# Mutating a nanobody against a Spirochaetales metal-sulfur cluster biosynthetic enzyme

Target enzyme: MISKTDILESLKKVIDPEIGINIVDVGLIYRVEPREDAVEVDFTLTSPGCPLADTINQEIIEVIKKDHGVKEVVTNLVWNPPWSMEFLSEDARISLGYPI

Starting nanobody, numbered sequentially: QVQLVEYGGGSVQAGGYLRLSCVASGSVSILLYMGWYRQAPGKERELVASISFGGRTDYADSVKGRFTISRDNAKNTVYLQMNSLKPEDTAVYYCAAEDISDPDDTYWGQGTQVTVSS

All structures and binding changes here are computed predictions, not laboratory measurements.

## F53V

Q: The binder's Phe53, in CDR2, rests against target Tyr30, Pro81 and Phe87. How is predicted binding affected by F53V?

A: Very negatively. No reliable pose emerges. Valine is probably too short to cover this nonpolar patch as the ring does.

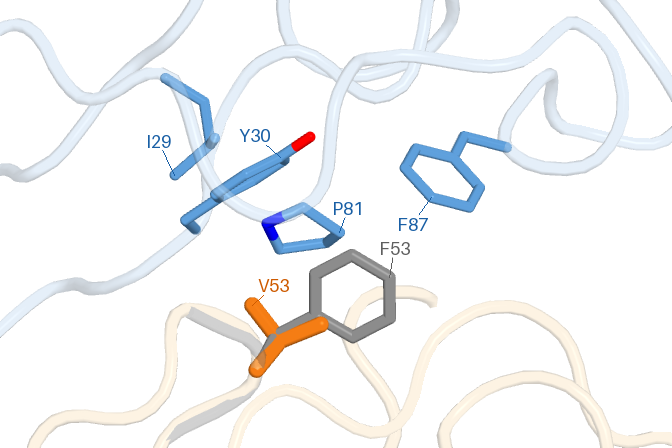
F53V on the earlier pose, with the old side chain gray, the new one orange, and target Ile29, Tyr30, Pro81 and Phe87 blue. In every panel, a dashed line is a polar contact in that particular model; the text counts only contacts that most of the models share.

## F53W

Q: F53W enlarges the binder ring that meets target Tyr30, Pro81 and Phe87. Is this design predicted to bind more strongly?

A: No, it is predicted to bind far more weakly, with no dependable pose. Tryptophan may be too bulky for the space.

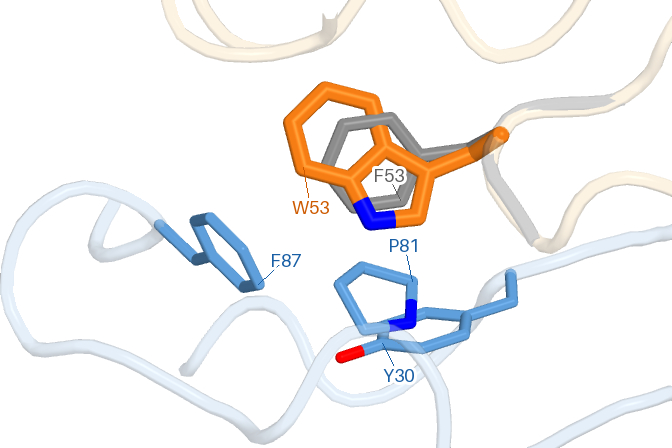
F53W on the earlier pose, beside target Tyr30, Pro81 and Phe87.

## R56D/D104E

Q: Binder Arg56 (CDR2) lies against target Arg31 and forms a salt bridge with Asp42. Binder Asp104 (CDR3) hydrogen-bonds to target Ser3, Thr5 and the backbone of Lys4 and Thr5. How does binding shift, if at all, with R56D/D104E?

A: The prediction shifts sharply downward, and the binder cannot be placed with confidence. Reversing the charge could repel target Asp42, while the longer glutamate could misalign the hydrogen bonds. Either may be responsible.

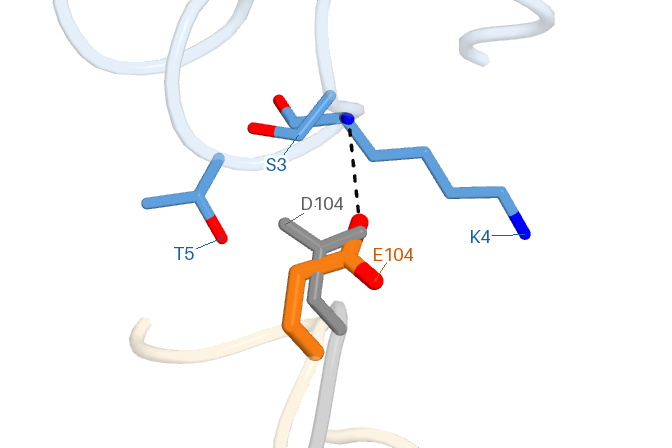
D104E beside target Ser3, Lys4 and Thr5.

## G54L/E98R

Q: Binder Gly54 (CDR2) grazes target Tyr30, Asn80 and Pro81, and binder Glu98 (CDR3) forms a salt bridge with target Lys4. Is G54L/E98R likely to make the binder stickier?

A: No, it is modelled as much less sticky, with no settled pose. Leucine may crowd the surface and arginine may repel target Lys4, but their effects cannot be separated.

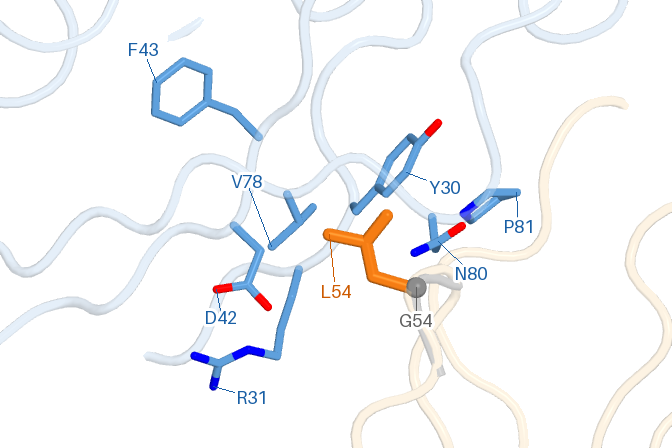
G54L on the earlier pose, near target Tyr30, Asp42, Asn80 and Pro81.

## Y33E

Q: Binder Tyr33 (CDR1) leans on target Lys4 and hydrogen-bonds to the target's Glu33 and Val32 backbone. How is predicted binding affected by Y33E?

A: Positively, and this design becomes the running best. The new glutamate only brushes target Lys4 and Arg31, so direct contacts do not explain the gain. Its negative charge may suit those positive neighbours.

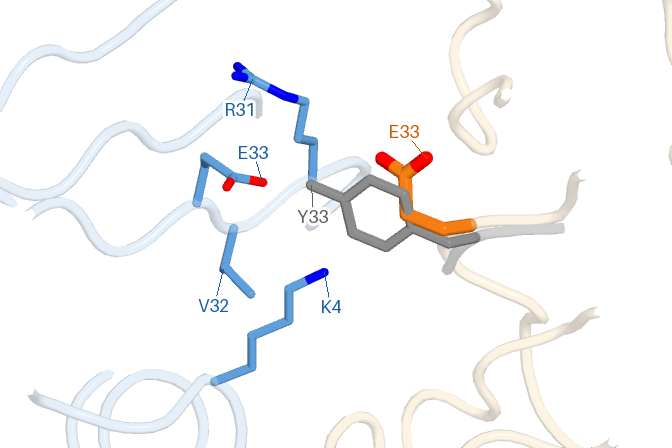
Y33E beside target Lys4, Arg31, Val32 and Glu33.

## G54D

Q: Binder Gly54 has only light contact with target Tyr30, Asn80 and Pro81. Is the running best predicted to bind more strongly with G54D?

A: Yes, far more strongly in the model, so G54D joins Y33E. The aspartate sits against target Tyr30 and Asp42, while binder Asp104 trades packing against target Ser3 for Thr5. Approaching another aspartate should be costly, but the added packing and nearby target Arg31 may compensate.

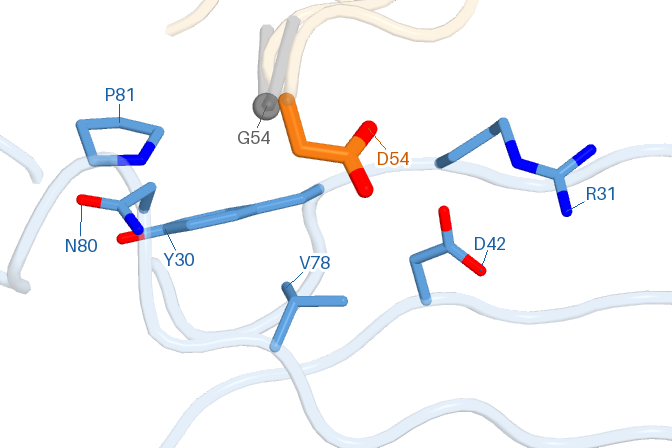
G54D near target Tyr30, Arg31, Asp42 and Pro81.

## I30P/E98P

Q: Binder Ile30 (CDR1) touches target Gly27 and Phe87, and binder Glu98 pairs with target Lys4. Can you tell how binding shifts with I30P/E98P?

A: It shifts far downward in the prediction, leaving no trustworthy pose. Proline cannot make the salt bridge, and its rigid backbone could distort either loop.

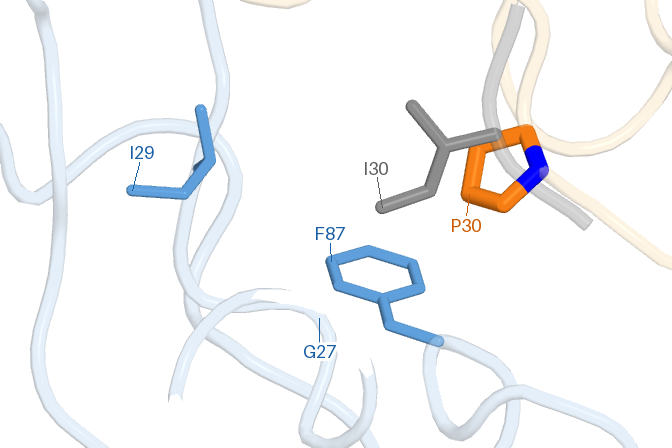
I30P on the earlier pose, beside target Gly27, Ile29 and Phe87.

## V28I/E33D

Q: In CDR1, binder Val28 has no lasting target contact, and binder Glu33 lies near the target's own Glu33. Is V28I/E33D likely to make the binder stickier?

A: No, it is expected to be much less sticky. Binder Ile28 stays out of contact, and Asp33 skims target Tyr30. Binder Ile30, Leu32 and Ile100 lose target Gly27, Tyr30 and Leu8 respectively, while binder Leu31 picks up target Gly27 and Phe87, and Ile100 reaches Tyr30. This repacking may be the cost, though neither mutation is tested alone.

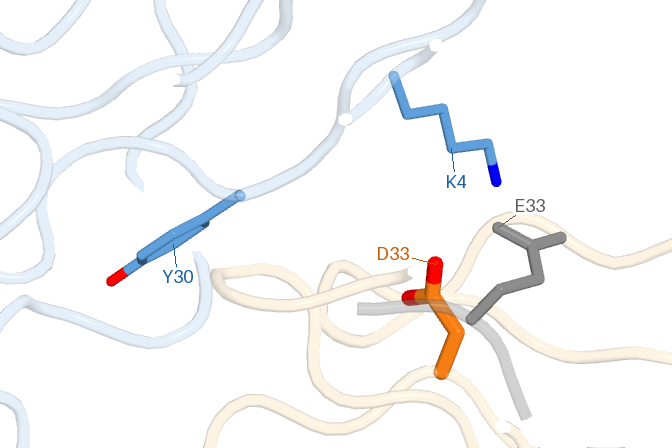
E33D beside target Lys4 and Tyr30.

## I30V/F53V

Q: Binder Ile30 contacts target Gly27 and Phe87, and binder Phe53 covers target Tyr30, Pro81 and Phe87. How is predicted binding affected by I30V/F53V?

A: Negatively. Binder Val30 keeps only target Phe87, and Val53 keeps only Tyr30 and Pro81. Binder Leu32 and Ile100 also lose target Tyr30 and Leu8. The thinner packing plausibly outweighs a new hydrogen bond from the binder's Val28 backbone to target Arg93.

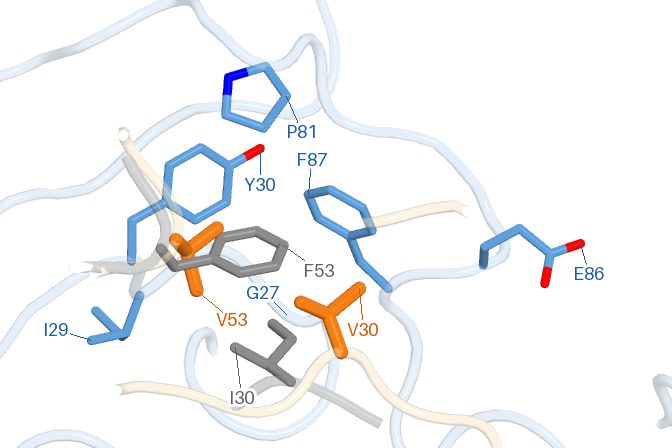
I30V/F53V near target Gly27, Tyr30, Pro81 and Phe87.

## D105E

Q: Binder Asp105 (CDR3) makes no consistent contact with the target. Is the D105E design predicted to bind more strongly?

A: No, it appears comparable, and the mutation is not kept. Glutamate also stays clear of the target, so its extra length probably matters little.

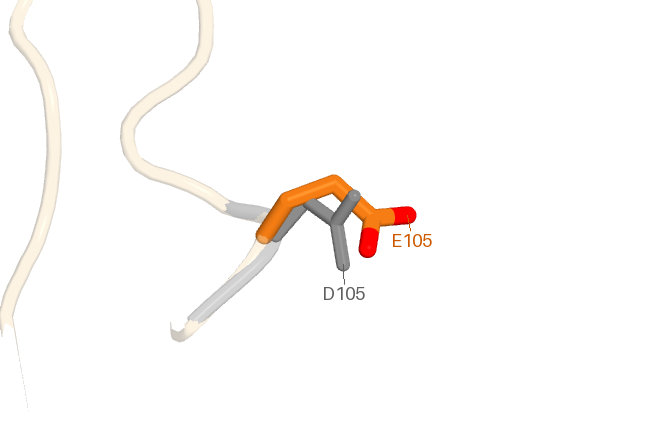
D105E, with no target residue near enough to draw.

## S29G

Q: Binder Ser29 (CDR1) has no regular partner on the target. How does binding shift, if at all, with S29G?

A: Predicted binding hardly shifts, so the running best keeps serine. Glycine gains no contact, suggesting that this side chain contributes little.

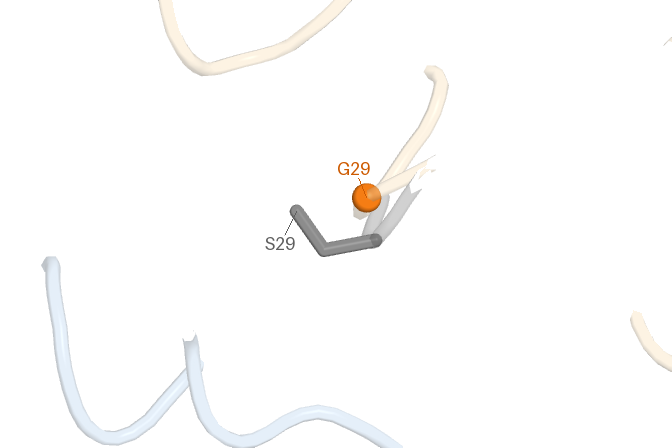
S29G, with no target residue in drawing range.

## L32Y

Q: Binder Leu32 (CDR1) nestles against target Tyr30. Is L32Y likely to make the binder stickier?

A: No, it is predicted to be far less sticky. Yet tyrosine reaches target Leu8, Ile29, Tyr30, Arg31 and Val32, and hydrogen-bonds to the Val32 backbone. These contacts do not explain the loss, though accommodating a large ring might strain the surrounding fit.

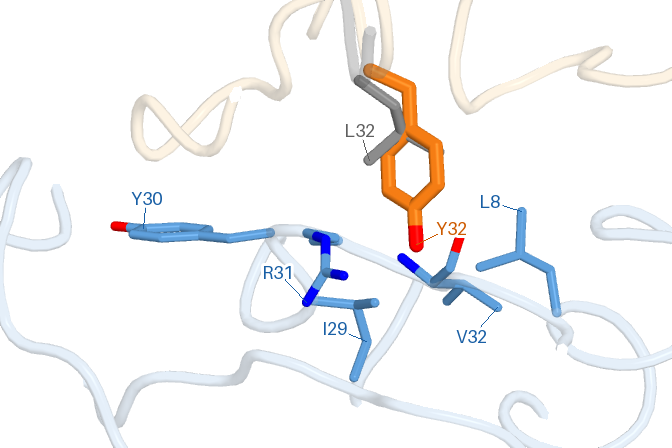
L32Y among target Leu8, Ile29, Tyr30, Arg31 and Val32.

## F53I/D54N

Q: Binder Phe53 meets target Tyr30, Pro81 and Phe87, and binder Asp54 meets target Tyr30 and Asp42. How is predicted binding affected by F53I/D54N?

A: Very negatively, and the pose becomes uncertain. Losing the flat ring, the negative charge or both could account for it.

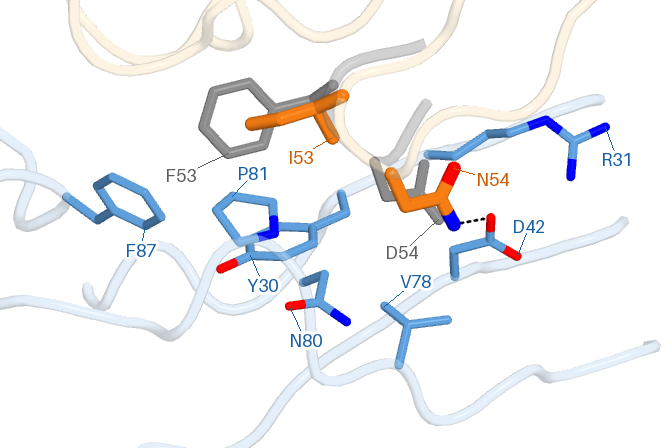
F53I/D54N near target Tyr30, Arg31, Asp42, Pro81 and Phe87.

## D54F

Q: D54F puts a ring where binder Asp54 adjoins target Tyr30 and Asp42. Is this design predicted to bind more strongly?

A: No, computed binding is much weaker, without a convincing pose. A large nonpolar group probably fits poorly beside the charged target Arg31 and Asp42, even though it removes a like-charge pairing.

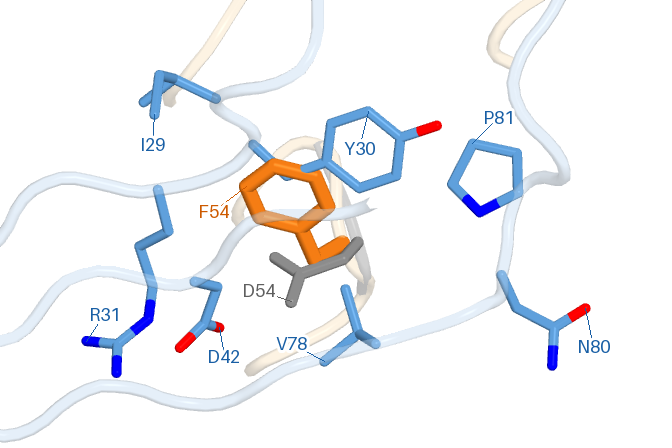
D54F on the earlier pose, near target Tyr30, Arg31, Asp42 and Val78.

## I30N

Q: Binder Ile30 lies against target Gly27 and Phe87. Can you tell how binding shifts with I30N?

A: The prediction shifts steeply downward. Asparagine still touches target Phe87 and hydrogen-bonds to its backbone, but loses Gly27. Binder Asp104 also loses its bond to the target's Lys4 backbone. The new polar bond seems a poor substitute for isoleucine's nonpolar fit.

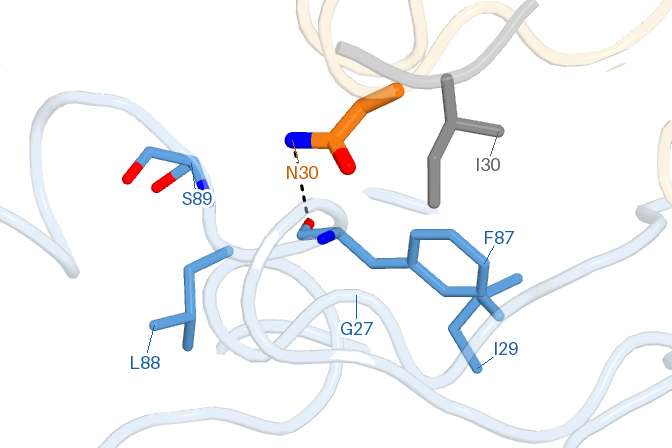
I30N near target Gly27, Ile29, Phe87 and Leu88.

## F53Y

Q: F53Y adds a hydroxyl to the binder ring facing target Tyr30, Pro81 and Phe87. Is it likely to make the binder stickier?

A: No, it is modelled as far less sticky. The pose moves, placing the tyrosine against target Asn80 and Pro81. Binder Ile30 and Leu32 gain target Pro81, but binder Ile30, Ser52 and Asp54 lose target Gly27, Arg31 and Tyr30 respectively. The original site may have no room or partner for a hydroxyl.

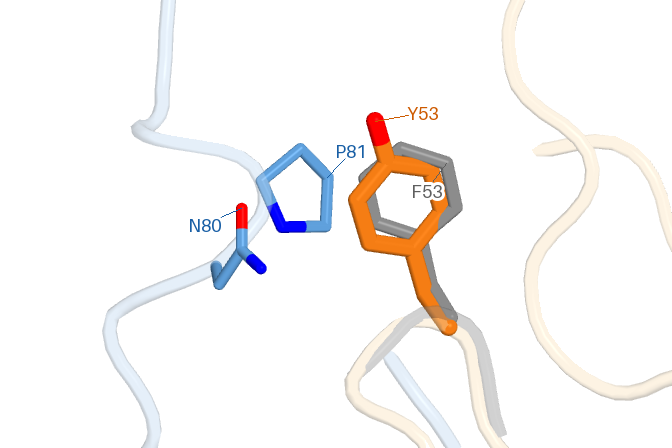
F53Y beside target Asn80 and Pro81, with the old binder overlaid on the new pose.

## V28I/T106I

Q: Neither binder Val28 (CDR1) nor Thr106 (CDR3) consistently touches the target. How is predicted binding affected by V28I/T106I?

A: Positively, and both mutations enter the running best. Neither isoleucine gains a stable contact, and binder Ile100 loses target Leu8, so the contacts offer no explanation. An effect on loop shape is possible, from either mutation or both.

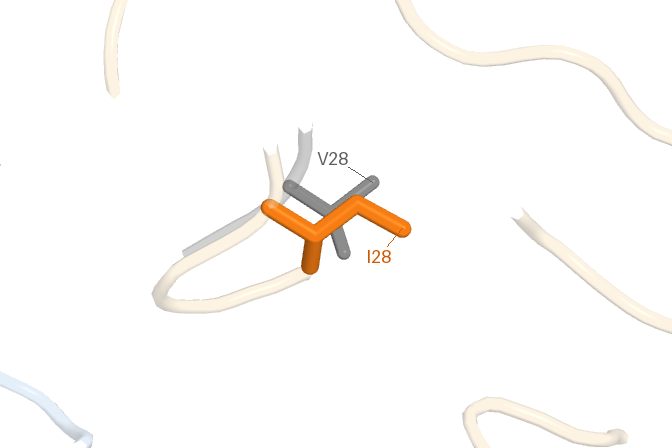
V28I, with no target residue close enough to show.

## L32F

Q: Binder Leu32 sits against target Tyr30. Is the L32F design predicted to bind more strongly?

A: No, it is expected to bind far more weakly, and no clear pose is found. Together with L32Y, this suggests that the trouble is aromatic bulk, with or without a hydroxyl.

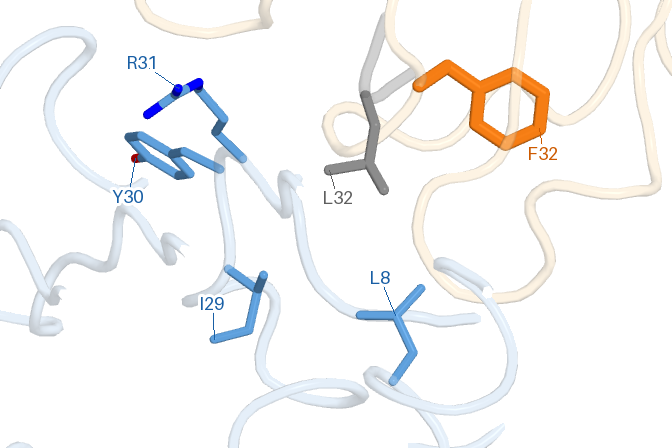
L32F on the earlier pose, beside target Leu8, Ile29, Tyr30 and Arg31.

## D102L

Q: Binder Asp102 (CDR3) hydrogen-bonds to target Thr5. How does binding shift, if at all, with D102L?

A: It shifts downward in the model. Leucine merely grazes target Thr5, and binder Asp104 loses both its packing there and the hydrogen bond from its own backbone. Binder Ile100 regains target Leu8, which apparently cannot offset the weakened polar network.

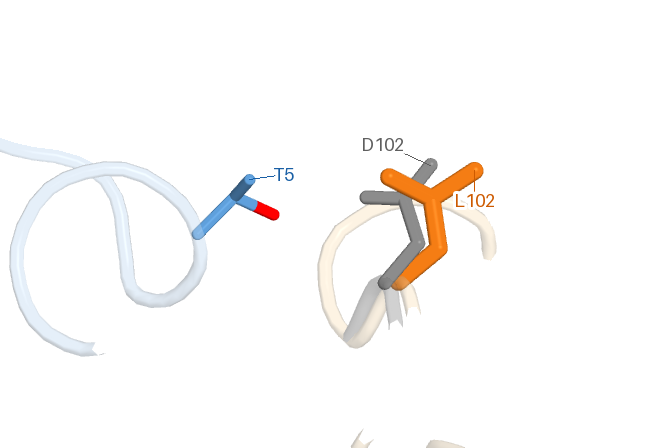
D102L beside target Thr5.

## Y33E/G54D/V28I/T106I

The best design overall carries these four mutations. It has a confidently modelled interface and is predicted to bind far better than the starting nanobody.

Final sequence: QVQLVEYGGGSVQAGGYLRLSCVASGSISILLEMGWYRQAPGKERELVASISFDGRTDYADSVKGRFTISRDNAKNTVYLQMNSLKPEDTAVYYCAAEDISDPDDIYWGQGTQVTVSS

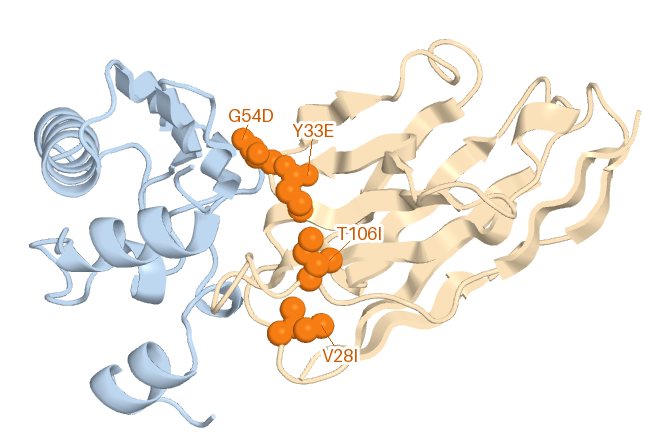
The final complex, with the target pale blue, the binder pale orange and the mutated side chains as orange spheres.

## What this target wants

The predictions favor closely fitted nonpolar side chains around target Gly27, Tyr30, Pro81 and Phe87, supplied by binder Ile30, Leu32 and Phe53. Position 53 appears to need phenylalanine, since smaller, larger and hydroxylated replacements all fare poorly. Rings at position 32 and asparagine at 30 are also disfavored, even when they add contacts.

Near target Lys4, Arg31 and Asp42, the predictions favor glutamate over tyrosine at binder position 33, and aspartate over glycine or phenylalanine at 54. The best design keeps binder Ser52 against target Arg31, along with salt bridges from binder Arg56 to target Asp42 and from binder Glu98 to target Lys4. Those bridges look worth preserving, although they are changed only alongside other mutations.

In CDR3, the favored arrangement has binder Asp102 and Asp104 hydrogen-bonding to the target's Ser3 to Thr5 stretch, with binder Pro103 against target Lys4, Thr5 and Leu8, and binder Ile100 against target Val24. Away from the interface, the mutations at binder positions 29 and 105 change little, while isoleucines at 28 and 106 help as a pair. The predictions argue against leucine at 102 and, less certainly, against introducing prolines or reversing charges at contact positions.